# Tuning a minibinder against NusB, side chain by side chain

The target was the antitermination protein NusB from an unclassified Chloroflexota bacterium: MGKTLRNPGRVKFQATIIDAGSGGAYVEFPFNTEELFSTTGRVPVRVSFEGVPYRGSMVRMGSERHILIVLKEIRAKIQKTFGDEIEIVVELDEQPREIVLADDIQEELEKNAIAQAAFLKLAYSHQREYVLWIEAAKKDETRRRRIEKMITKLLNADT

The starting design was a 63-residue, three-helix minibinder: NEDDLLENGAEYVPQEELDKVDKEFKEEVKKRGNLSFKEKFKLFIKIQLRIYREFFRRIFKRQ

Predicted starting complex, target first:
């Protein structure tokens, strides 16, 4: 049997925010995910809650229907709470196969062919780890230093 | 905070870590038995937050 998720396009529906206890909230996904996405498991999604974007997953937690967590910050942004009906749009979240590098990261790799080759040989998850680390820097000096450290680590790994 | 971690985790956490959440959740539900949906929800969030925290700690190692 195939394991590739089917992409049904945009799925629009209304659902009621349900109190999950301890400050948590969710909505139920009212459709059959096996029919729409070819899975009964976790479905990675991009979501719009009344126009507010959210990226996450639909999961079952032992229920017959998938659920979507509605974060407290999202409830605050849309000014809705438990018992309120909200409009939701769901799309399959298809992750890219290649990392898109910011210009400064790309430029520094291009300056050092050995480091660039080492970076390209890394598994996607390791490439993503470097990019996340660099992008998390709040100051330009810290960002530049992290790029330099990445280059150094890539050169040392090749030796 | 927890909401920031959940939102950032969804954006940046790779599939391998999400699979760990799902596996650990299923195993813990089976082990405990007789959990209500609210208890399952709380457990799932707890496991997800812990795994997300561990993932980001590994990426941003303090040396």
């Amino acid at each position: 049997m195939g394991k590739t998720l089917r992409n049904p396009g945009r799925v629009k529906f209304q659902a009621t925010i349900i109190d999950a206890g301890s400050g948590g909230a969710y909505v139920e996904f009212p459709f059959n995910t096996e029919e729409l996405f070819s899975t009964t498991g976790r479905v990675p999604v991009r979501v719009s809650f009344e126009g507010v974007p959210y990226r996450g997953s639909m999961v079952r937690m032992g229920s017959e229907r998938h659920i979507l967590i509605v974060l407290k910050e999202i409830r605050a942004k849309i000014q809705k709470t438990f018992g309120d009906e909200i409009e939701i749009v769901v799309e399959l979240d298809e992750q890219p196969r290649e990392i898109v590098l910011a210009d400064d990261i790309q430029e520094e790799l291009e300056k050092n062919a050995i480091a660039q080759a080492a970076f390209l040989k890394l598994a996607y998850s390791h490439q993503r780890e470097y990019v996340l680390w660099i992008e998390a820097a709040k100051k330009d000096e810290t960002r530049r230093r992290r790029i330099e450290k990445m280059i150094t680590k890539l050169l040392n790994a090749d030796t | 905070n927890e909401d920031d971690l959940l939102e950032n985790g969804a954006e940046y956490v790779p599939q391998e870590e999400l699979d760990k959440v799902d596996k650990e959740f299923k195993e813990e539900v089976k082990k405990r038995g007789n959990l209500s949906f609210k208890e399952k929800f709380k457990l799932f969030i707890k496991i997800q937050l812990r795994i997300y925290r561990e993932f980001f700690r590994r990426i941003f190692k303090r040396q």

All structures and binding effects described here were computed rather than measured.

The site spanned several patches. Binder helix 3 laid F37, F41, F44 and I45 across a largely hydrophobic strand surface that included target A20, Y26, V59, M61, I67 and I69. Farther along, binder I59 and F60 met the target helix carrying E129 and W133. In helix 2, binder L18 and D22 engaged target R42. Helix 1 ran past target L71, K72 and E73, with binder D3 hydrogen bonding to the backbone there and binder E11 forming a salt bridge with target R55.

Each variant was built on the best design so far, called the working design, and compared with it.

## Q15L

For Q15L, the predicted binding verdict was unfavorable. In helix 2, Q15 had only grazed target R42, whereas leucine settled against target P44, D93 and Q95. The binder shifted, and its D3 lost the backbone hydrogen bonds to target K72 and E73, perhaps a higher price than the new packing was worth.

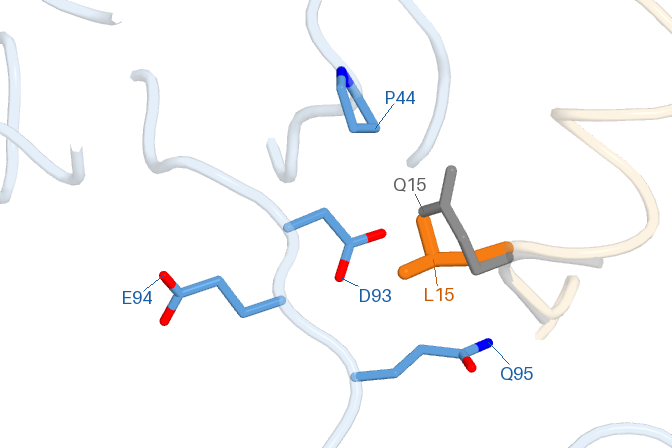
Q15L near target P44, D93 and Q95, with the old binder laid onto the new pose (old side chain gray, new one orange, target residues blue). In every panel, a dashed line is a polar contact in that particular model; some don't hold up in repeat predictions, and the text doesn't count them.

## L18F/K40Y

The binder with L18F/K40Y was predicted to fall far short of the working design. Binder L18 had rested against target R42, and binder K40 against target M61. With two aromatic rings there, the binder could not be placed reliably, so no contacts showed which change hurt.

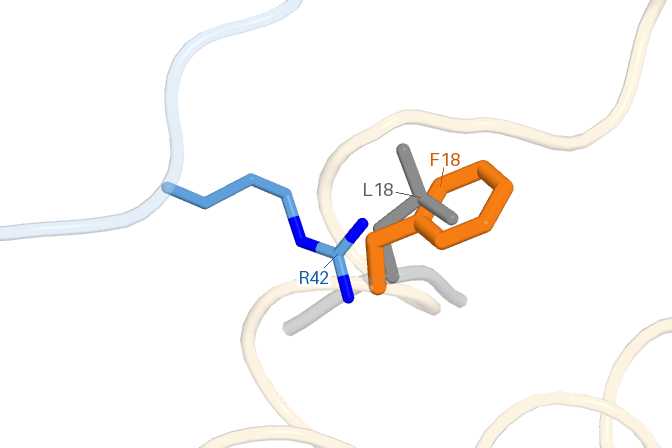
L18F beside target R42, with the variant laid onto the earlier design's pose.

## D4N/K38M

With D4N/K38M in place, the binder was expected to bind far worse. D4N removed a negative charge near target E73, while K38M replaced a helix 3 lysine touching target A20. Easing repulsion sounds helpful, but no dependable binding arrangement emerged, and the cause remained unclear.

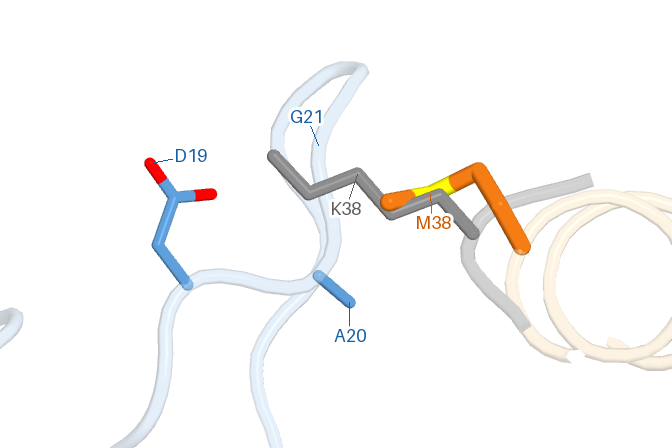
K38M beside target D19, A20 and G21.

## V21I/I45T

The computed verdict on V21I/I45T was unfavorable. Binder position 21 lost its faint contact with target R42. Threonine at 45 still touched target I69, but the pose moved and binder D3 lost its hydrogen bonds. A smaller, polar side chain may be a poor partner for isoleucine, though I45T was not tested alone.

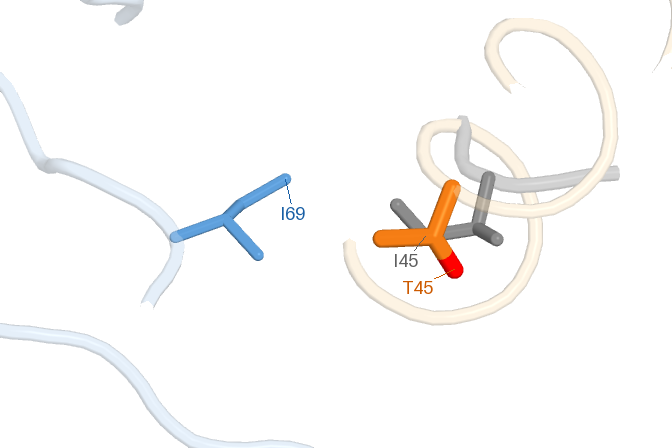
I45T beside target I69.

## L18Q/F25L

The binder with L18Q/F25L underperformed the working design in the predictions. Both helix 2 positions kept their partners, target R42 and M61 respectively, and Q18 added a hydrogen bond to target S57. Reduced hydrophobic surface may have outweighed that bond, but the contacts alone did not explain the drop.

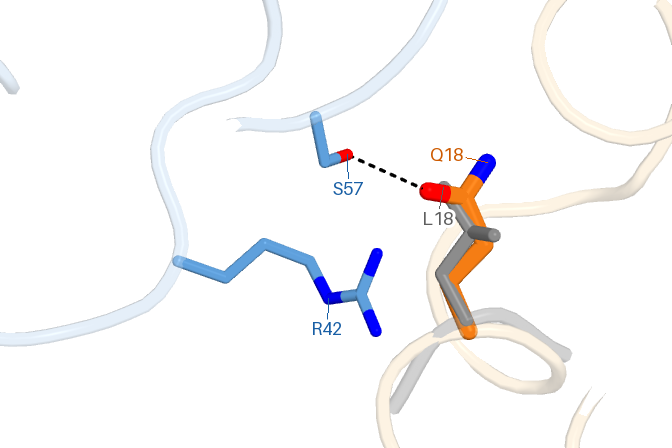
L18Q beside target R42 and S57.

## K26E

With K26E in place, expected binding stayed about the same. Neither lysine nor glutamate at this helix 2 position made lasting contact with the target, which probably explains why reversing the charge mattered so little. The change was not kept.

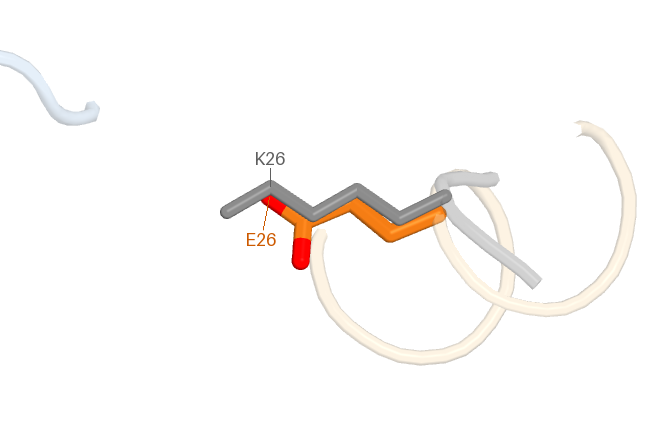
K26E, with no target residue close enough to draw.

## V21I/K26E

Looking at V21I/K26E, the predicted verdict was neutral. Isoleucine only brushed target R42, as valine had, and a few contacts elsewhere dropped away, including binder I45 with target I69. Since K26E alone was also neutral, V21I appeared to do little in this setting.

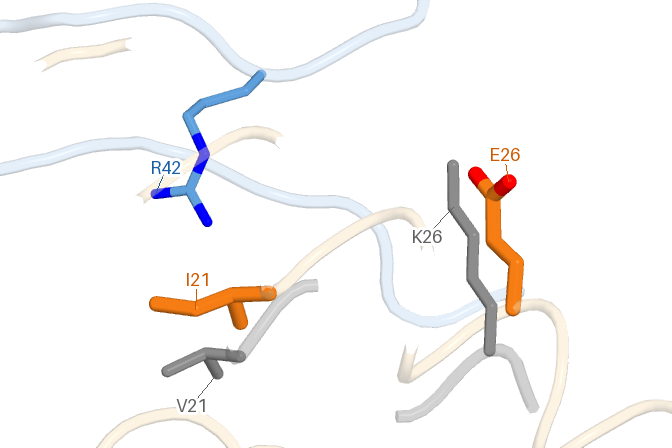
V21I and K26E, shown with target R42.

## E7K/F41L

The binder with E7K/F41L roughly matched the working design in predicted binding. E7K removed a negative charge near target E73 and brought a backbone hydrogen bond with target K77. Leucine at 41 kept target A20, Y26 and M61 but lost G24, I67 and I69. The pose shifted, and gains and losses may have cancelled.

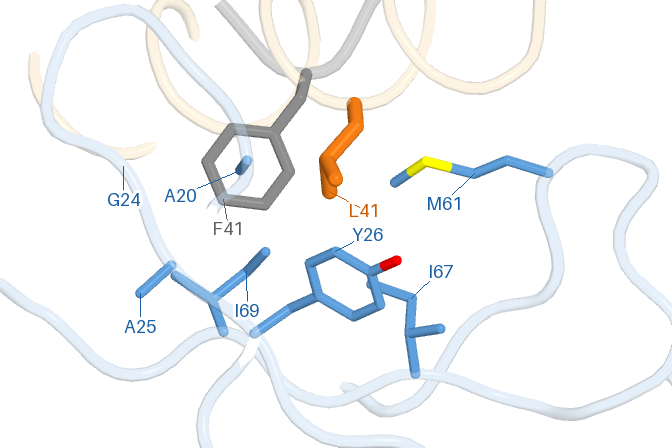
F41L among target A20, Y26, M61, I67 and I69.

## A10P/Q15M

With A10P/Q15M in place, modelled binding was far worse. Binder A10 had lightly touched target R55 and G56, and binder Q15 had skimmed target R42. The variant had no trustworthy placement. Proline could have disrupted helix 1, since it lacks the backbone NH used in helical hydrogen bonds, but Q15M may also have contributed.

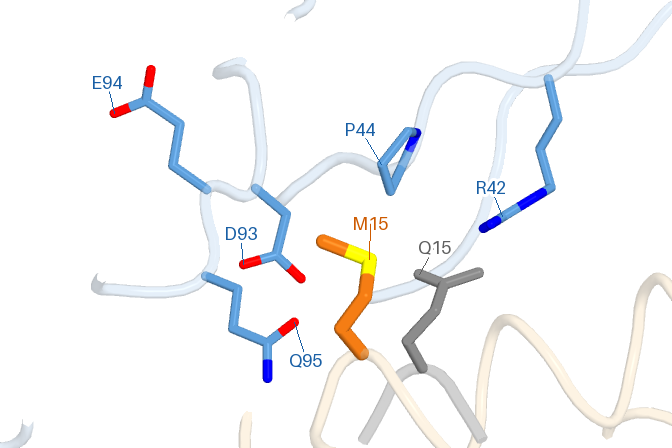
Q15M near target R42, P44, D93 and Q95.

## N1Q/E11L

For N1Q/E11L, the computed verdict was unfavorable. Binder position 1 had no stable partner before or after. Leucine at 11 gave up glutamate's salt bridge to target R55 and a backbone hydrogen bond with target R128, leaving only a glancing contact with target P53. Those losses, and a shift that broke binder D3's hydrogen bonds, plausibly contributed.

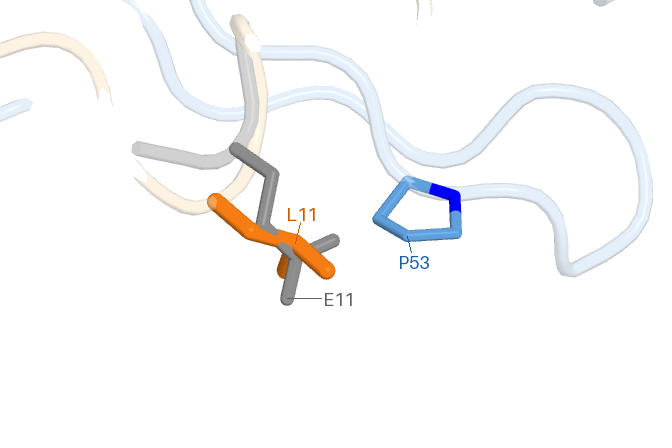
E11L near target P53, with the old binder laid onto the new pose.

## D3A/F41M

The binder with D3A/F41M was predicted to trail the working design by a wide margin. Alanine could not supply D3's side-chain hydrogen bonds to target K72 and E73, and methionine replaced the ring spread over the target's strands. Disturbing both patches may have been too much, but the pose was too uncertain to tell. The starting sequence remained the working design.

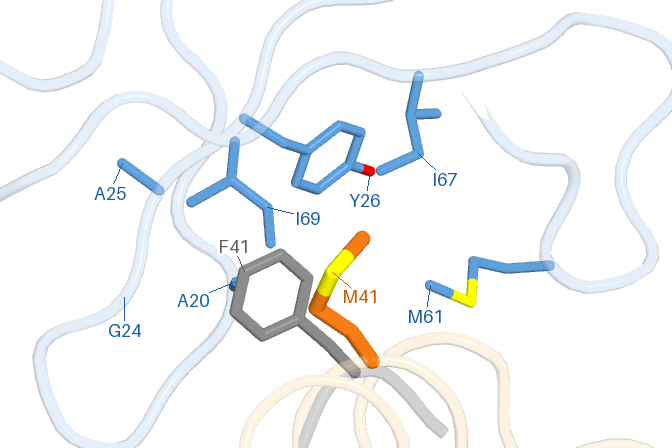
F41M among target A20, Y26, M61, I67 and I69.

## E7R/V13A

With E7R/V13A in place, the binder was expected to bind better, and both changes were carried forward. Arginine removed a negative charge beside target E73 and lay against target L71. In the loop after helix 1, where V13 had lacked a steady partner, A13 formed a backbone hydrogen bond with target R97, as did binder A10 and E11.

Binder E11 lost its salt bridge to target R55, so that pairing was apparently dispensable here. Better charge matching and a less bulky loop are both plausible explanations, and neither change was isolated.

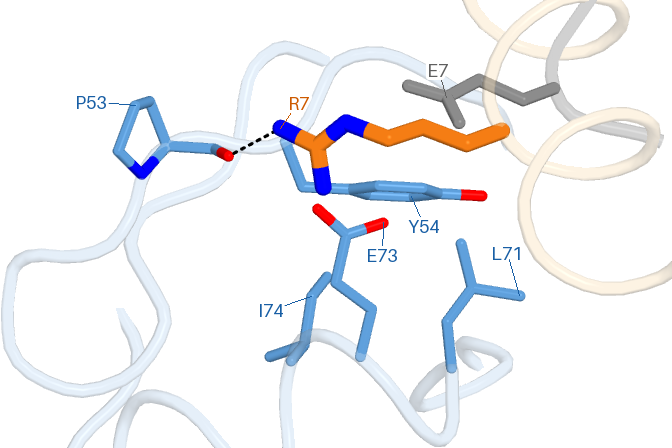
E7R near target P53, Y54, L71, E73 and I74.

## F41Y

Looking at F41Y, the predicted verdict was neutral. Tyrosine kept phenylalanine's packing on the target strands and added a hydrogen bond to the backbone of target A25. That bond may only have repaid the cost of taking a hydroxyl out of water. The working design kept F41.

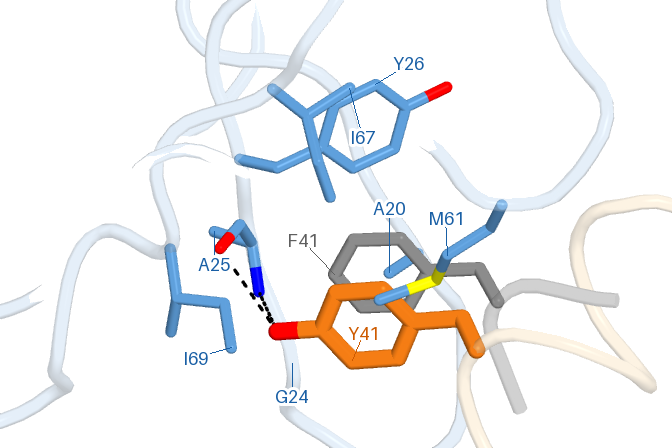
F41Y among target A20, A25, Y26, M61, I67 and I69.

## N8K

The binder with N8K was predicted to outbind the working design and took its place. Neither residue at this helix 1 position touched the target consistently, so direct contacts did not explain the gain. A salt bridge appeared elsewhere, between binder R62 and target E129. Lysine might have helped indirectly, by favoring a helix or offsetting this acidic segment's charge.

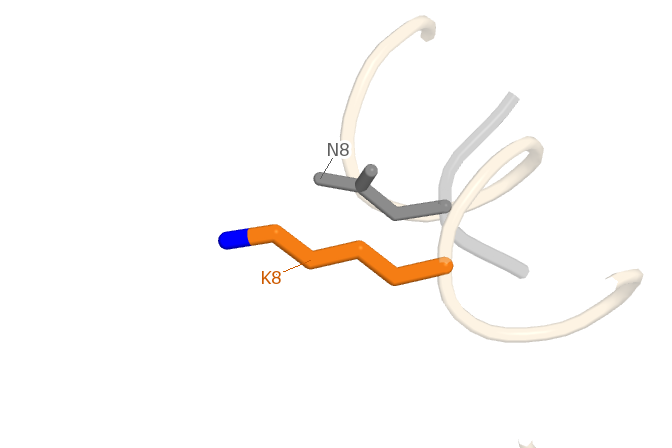
N8K, with no target residue close enough to draw.

## V21I/F41V

With V21I/F41V in place, modelled binding improved, and both changes joined the working design. Binder I21 still only grazed target R42. Valine at 41 covered less than phenylalanine had, keeping target Y26, M61 and I67, while binder F37, one turn away, gained target E28, E64 and R65.

A smaller residue at 41 may have let F37 settle more fully. V21I had looked neutral earlier, but in a different background, so the credit stayed with the pair.

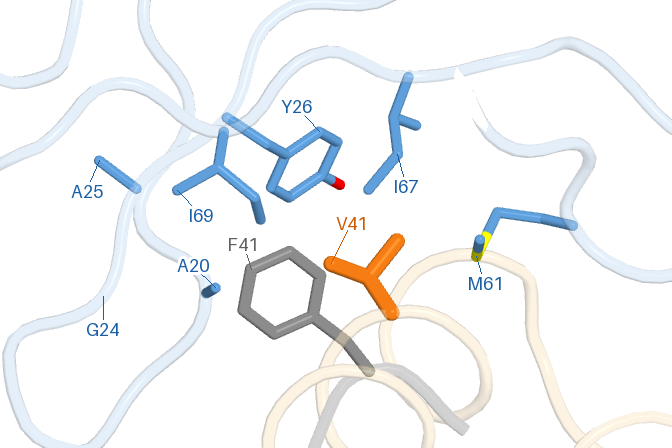
F41V among target A20, Y26, M61, I67 and I69.

## L18E/F37A

The computed verdict on L18E/F37A was unfavorable. Glutamate at 18 formed a salt bridge with target R42 but lost leucine's contact with target R97. Alanine at 37 scarcely reached target Y26 and E64, where the ring had also covered E28, M61, R65 and I67. The new charge pair probably could not make up for the packing lost at both positions.

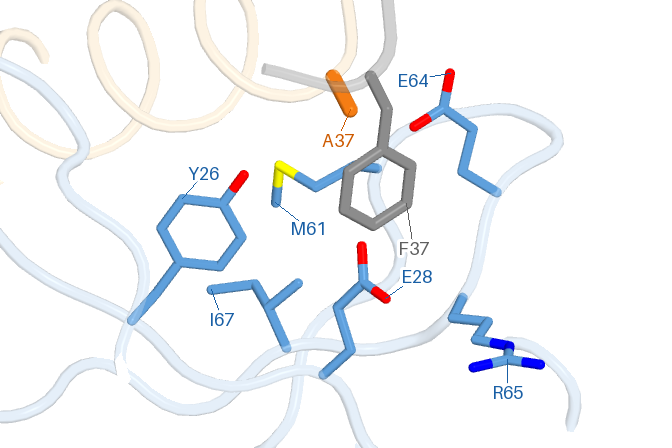
F37A facing target Y26, E28, M61, E64, R65 and I67.

## Y12A/F60Y

The binder with Y12A/F60Y came out about level with the working design in predicted binding and was not adopted. Alanine at 12 still touched target L132 and made a backbone hydrogen bond with target R128. Tyrosine at 60 left target W133 and only brushed target R146. Either the original rings contributed little, or the effects offset each other.

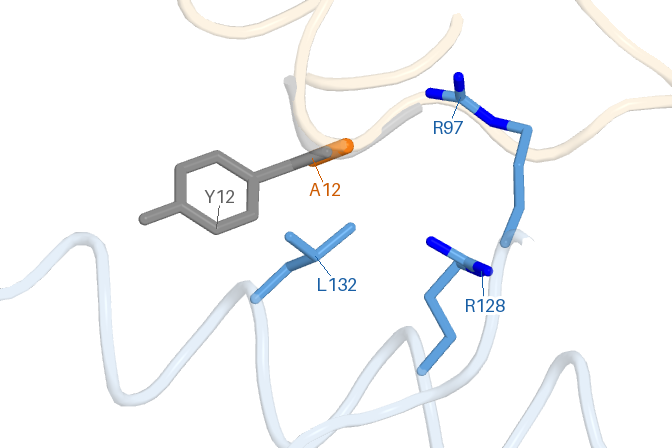
Y12A near target R97, R128 and L132.

## D22L

With D22L in place, the binder was expected to bind worse. Leucine lay against target R42 and V59 but could not reproduce aspartate's salt bridge to that arginine. Binder L18 also lost its contacts with target R42 and R97. This single change suggested that charge pairing was worth more here than added hydrophobic surface.

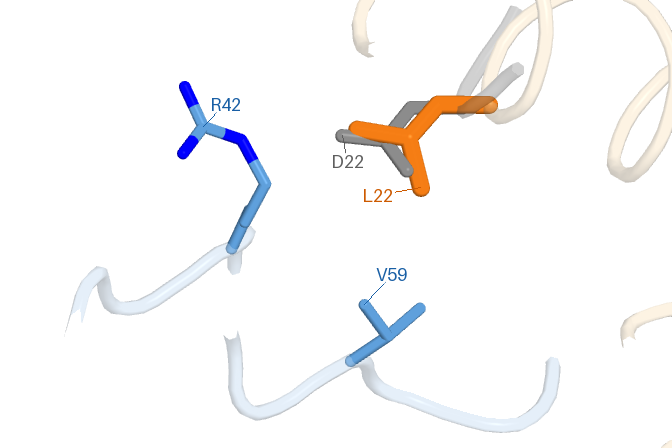
D22L beside target R42 and V59.

## Y12F/V41K

For Y12F/V41K, the predicted verdict was strongly unfavorable. Phenylalanine at 12 kept target L132 and added I99 and V131. Lysine at 41 hydrogen bonded to target Y26 but lost M61 and I67, and the binder adopted a different pose. A charge probably suited that hydrophobic patch poorly, although neither change was tested alone.

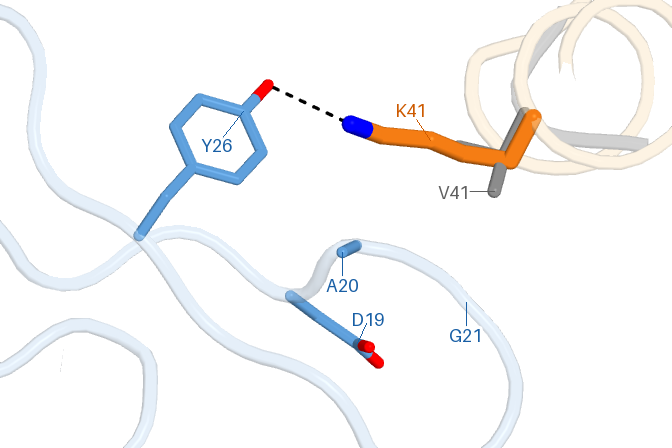
V41K near target D19, A20, G21 and Y26, with the old binder laid onto the new pose.

## The final design: E7R/N8K/V13A/V21I/F41V

The best design overall had this sequence: NEDDLLRKGAEYAPQEELDKIDKEFKEEVKKRGNLSFKEKVKLFIKIQLRIYREFFRRIFKRQ

It was predicted to bind far better than the starting design, with a confidently modelled interface. Its salt bridges joined binder R7, D22, K40 and R62 to target E73, R42, E64 and E129, respectively.

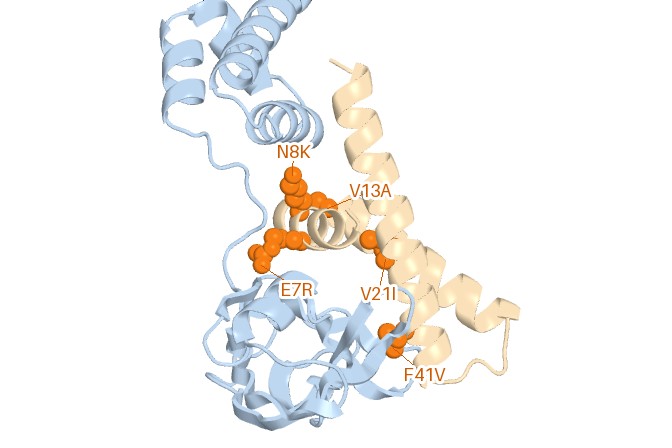
The final complex, with the target pale blue, the binder pale orange and side chains that differ from the start as orange spheres.

## What this target wants from a binder

The predictions favored hydrophobic coverage of the target strands around Y26, V59, M61, I67 and I69. In the binder, that meant a broad aromatic ring at 37, supported by F25, F44 and I45, and an uncharged residue at 41. Bigger was not necessarily better at 41: phenylalanine and tyrosine were comparable, and the best design carried valine.

Around that patch, the predictions favored complementary polar groups. The clearest case was an acid at binder 22 facing target R42, with L18 alongside. The best design also placed arginine at 7 near target E73, kept D3 against the backbone of target K72 and E73, and offered the backbone around a small A13 to target R97. Lysine at 8 helped without a steady contact. Binder I59, F60 and R62 covered target E129 and W133, though a variant that lost the F60 contact held level.

The predictions argued against replacing binder D22 with a hydrophobic residue or putting leucine at 15. Paired changes also warned, less specifically, against a charge at 41, alanine at 3 or 37, proline in helix 1 and substitutions for L18. Several variants gained a local contact yet fared worse, so each new contact had to be weighed against what the rest of the interface gave up.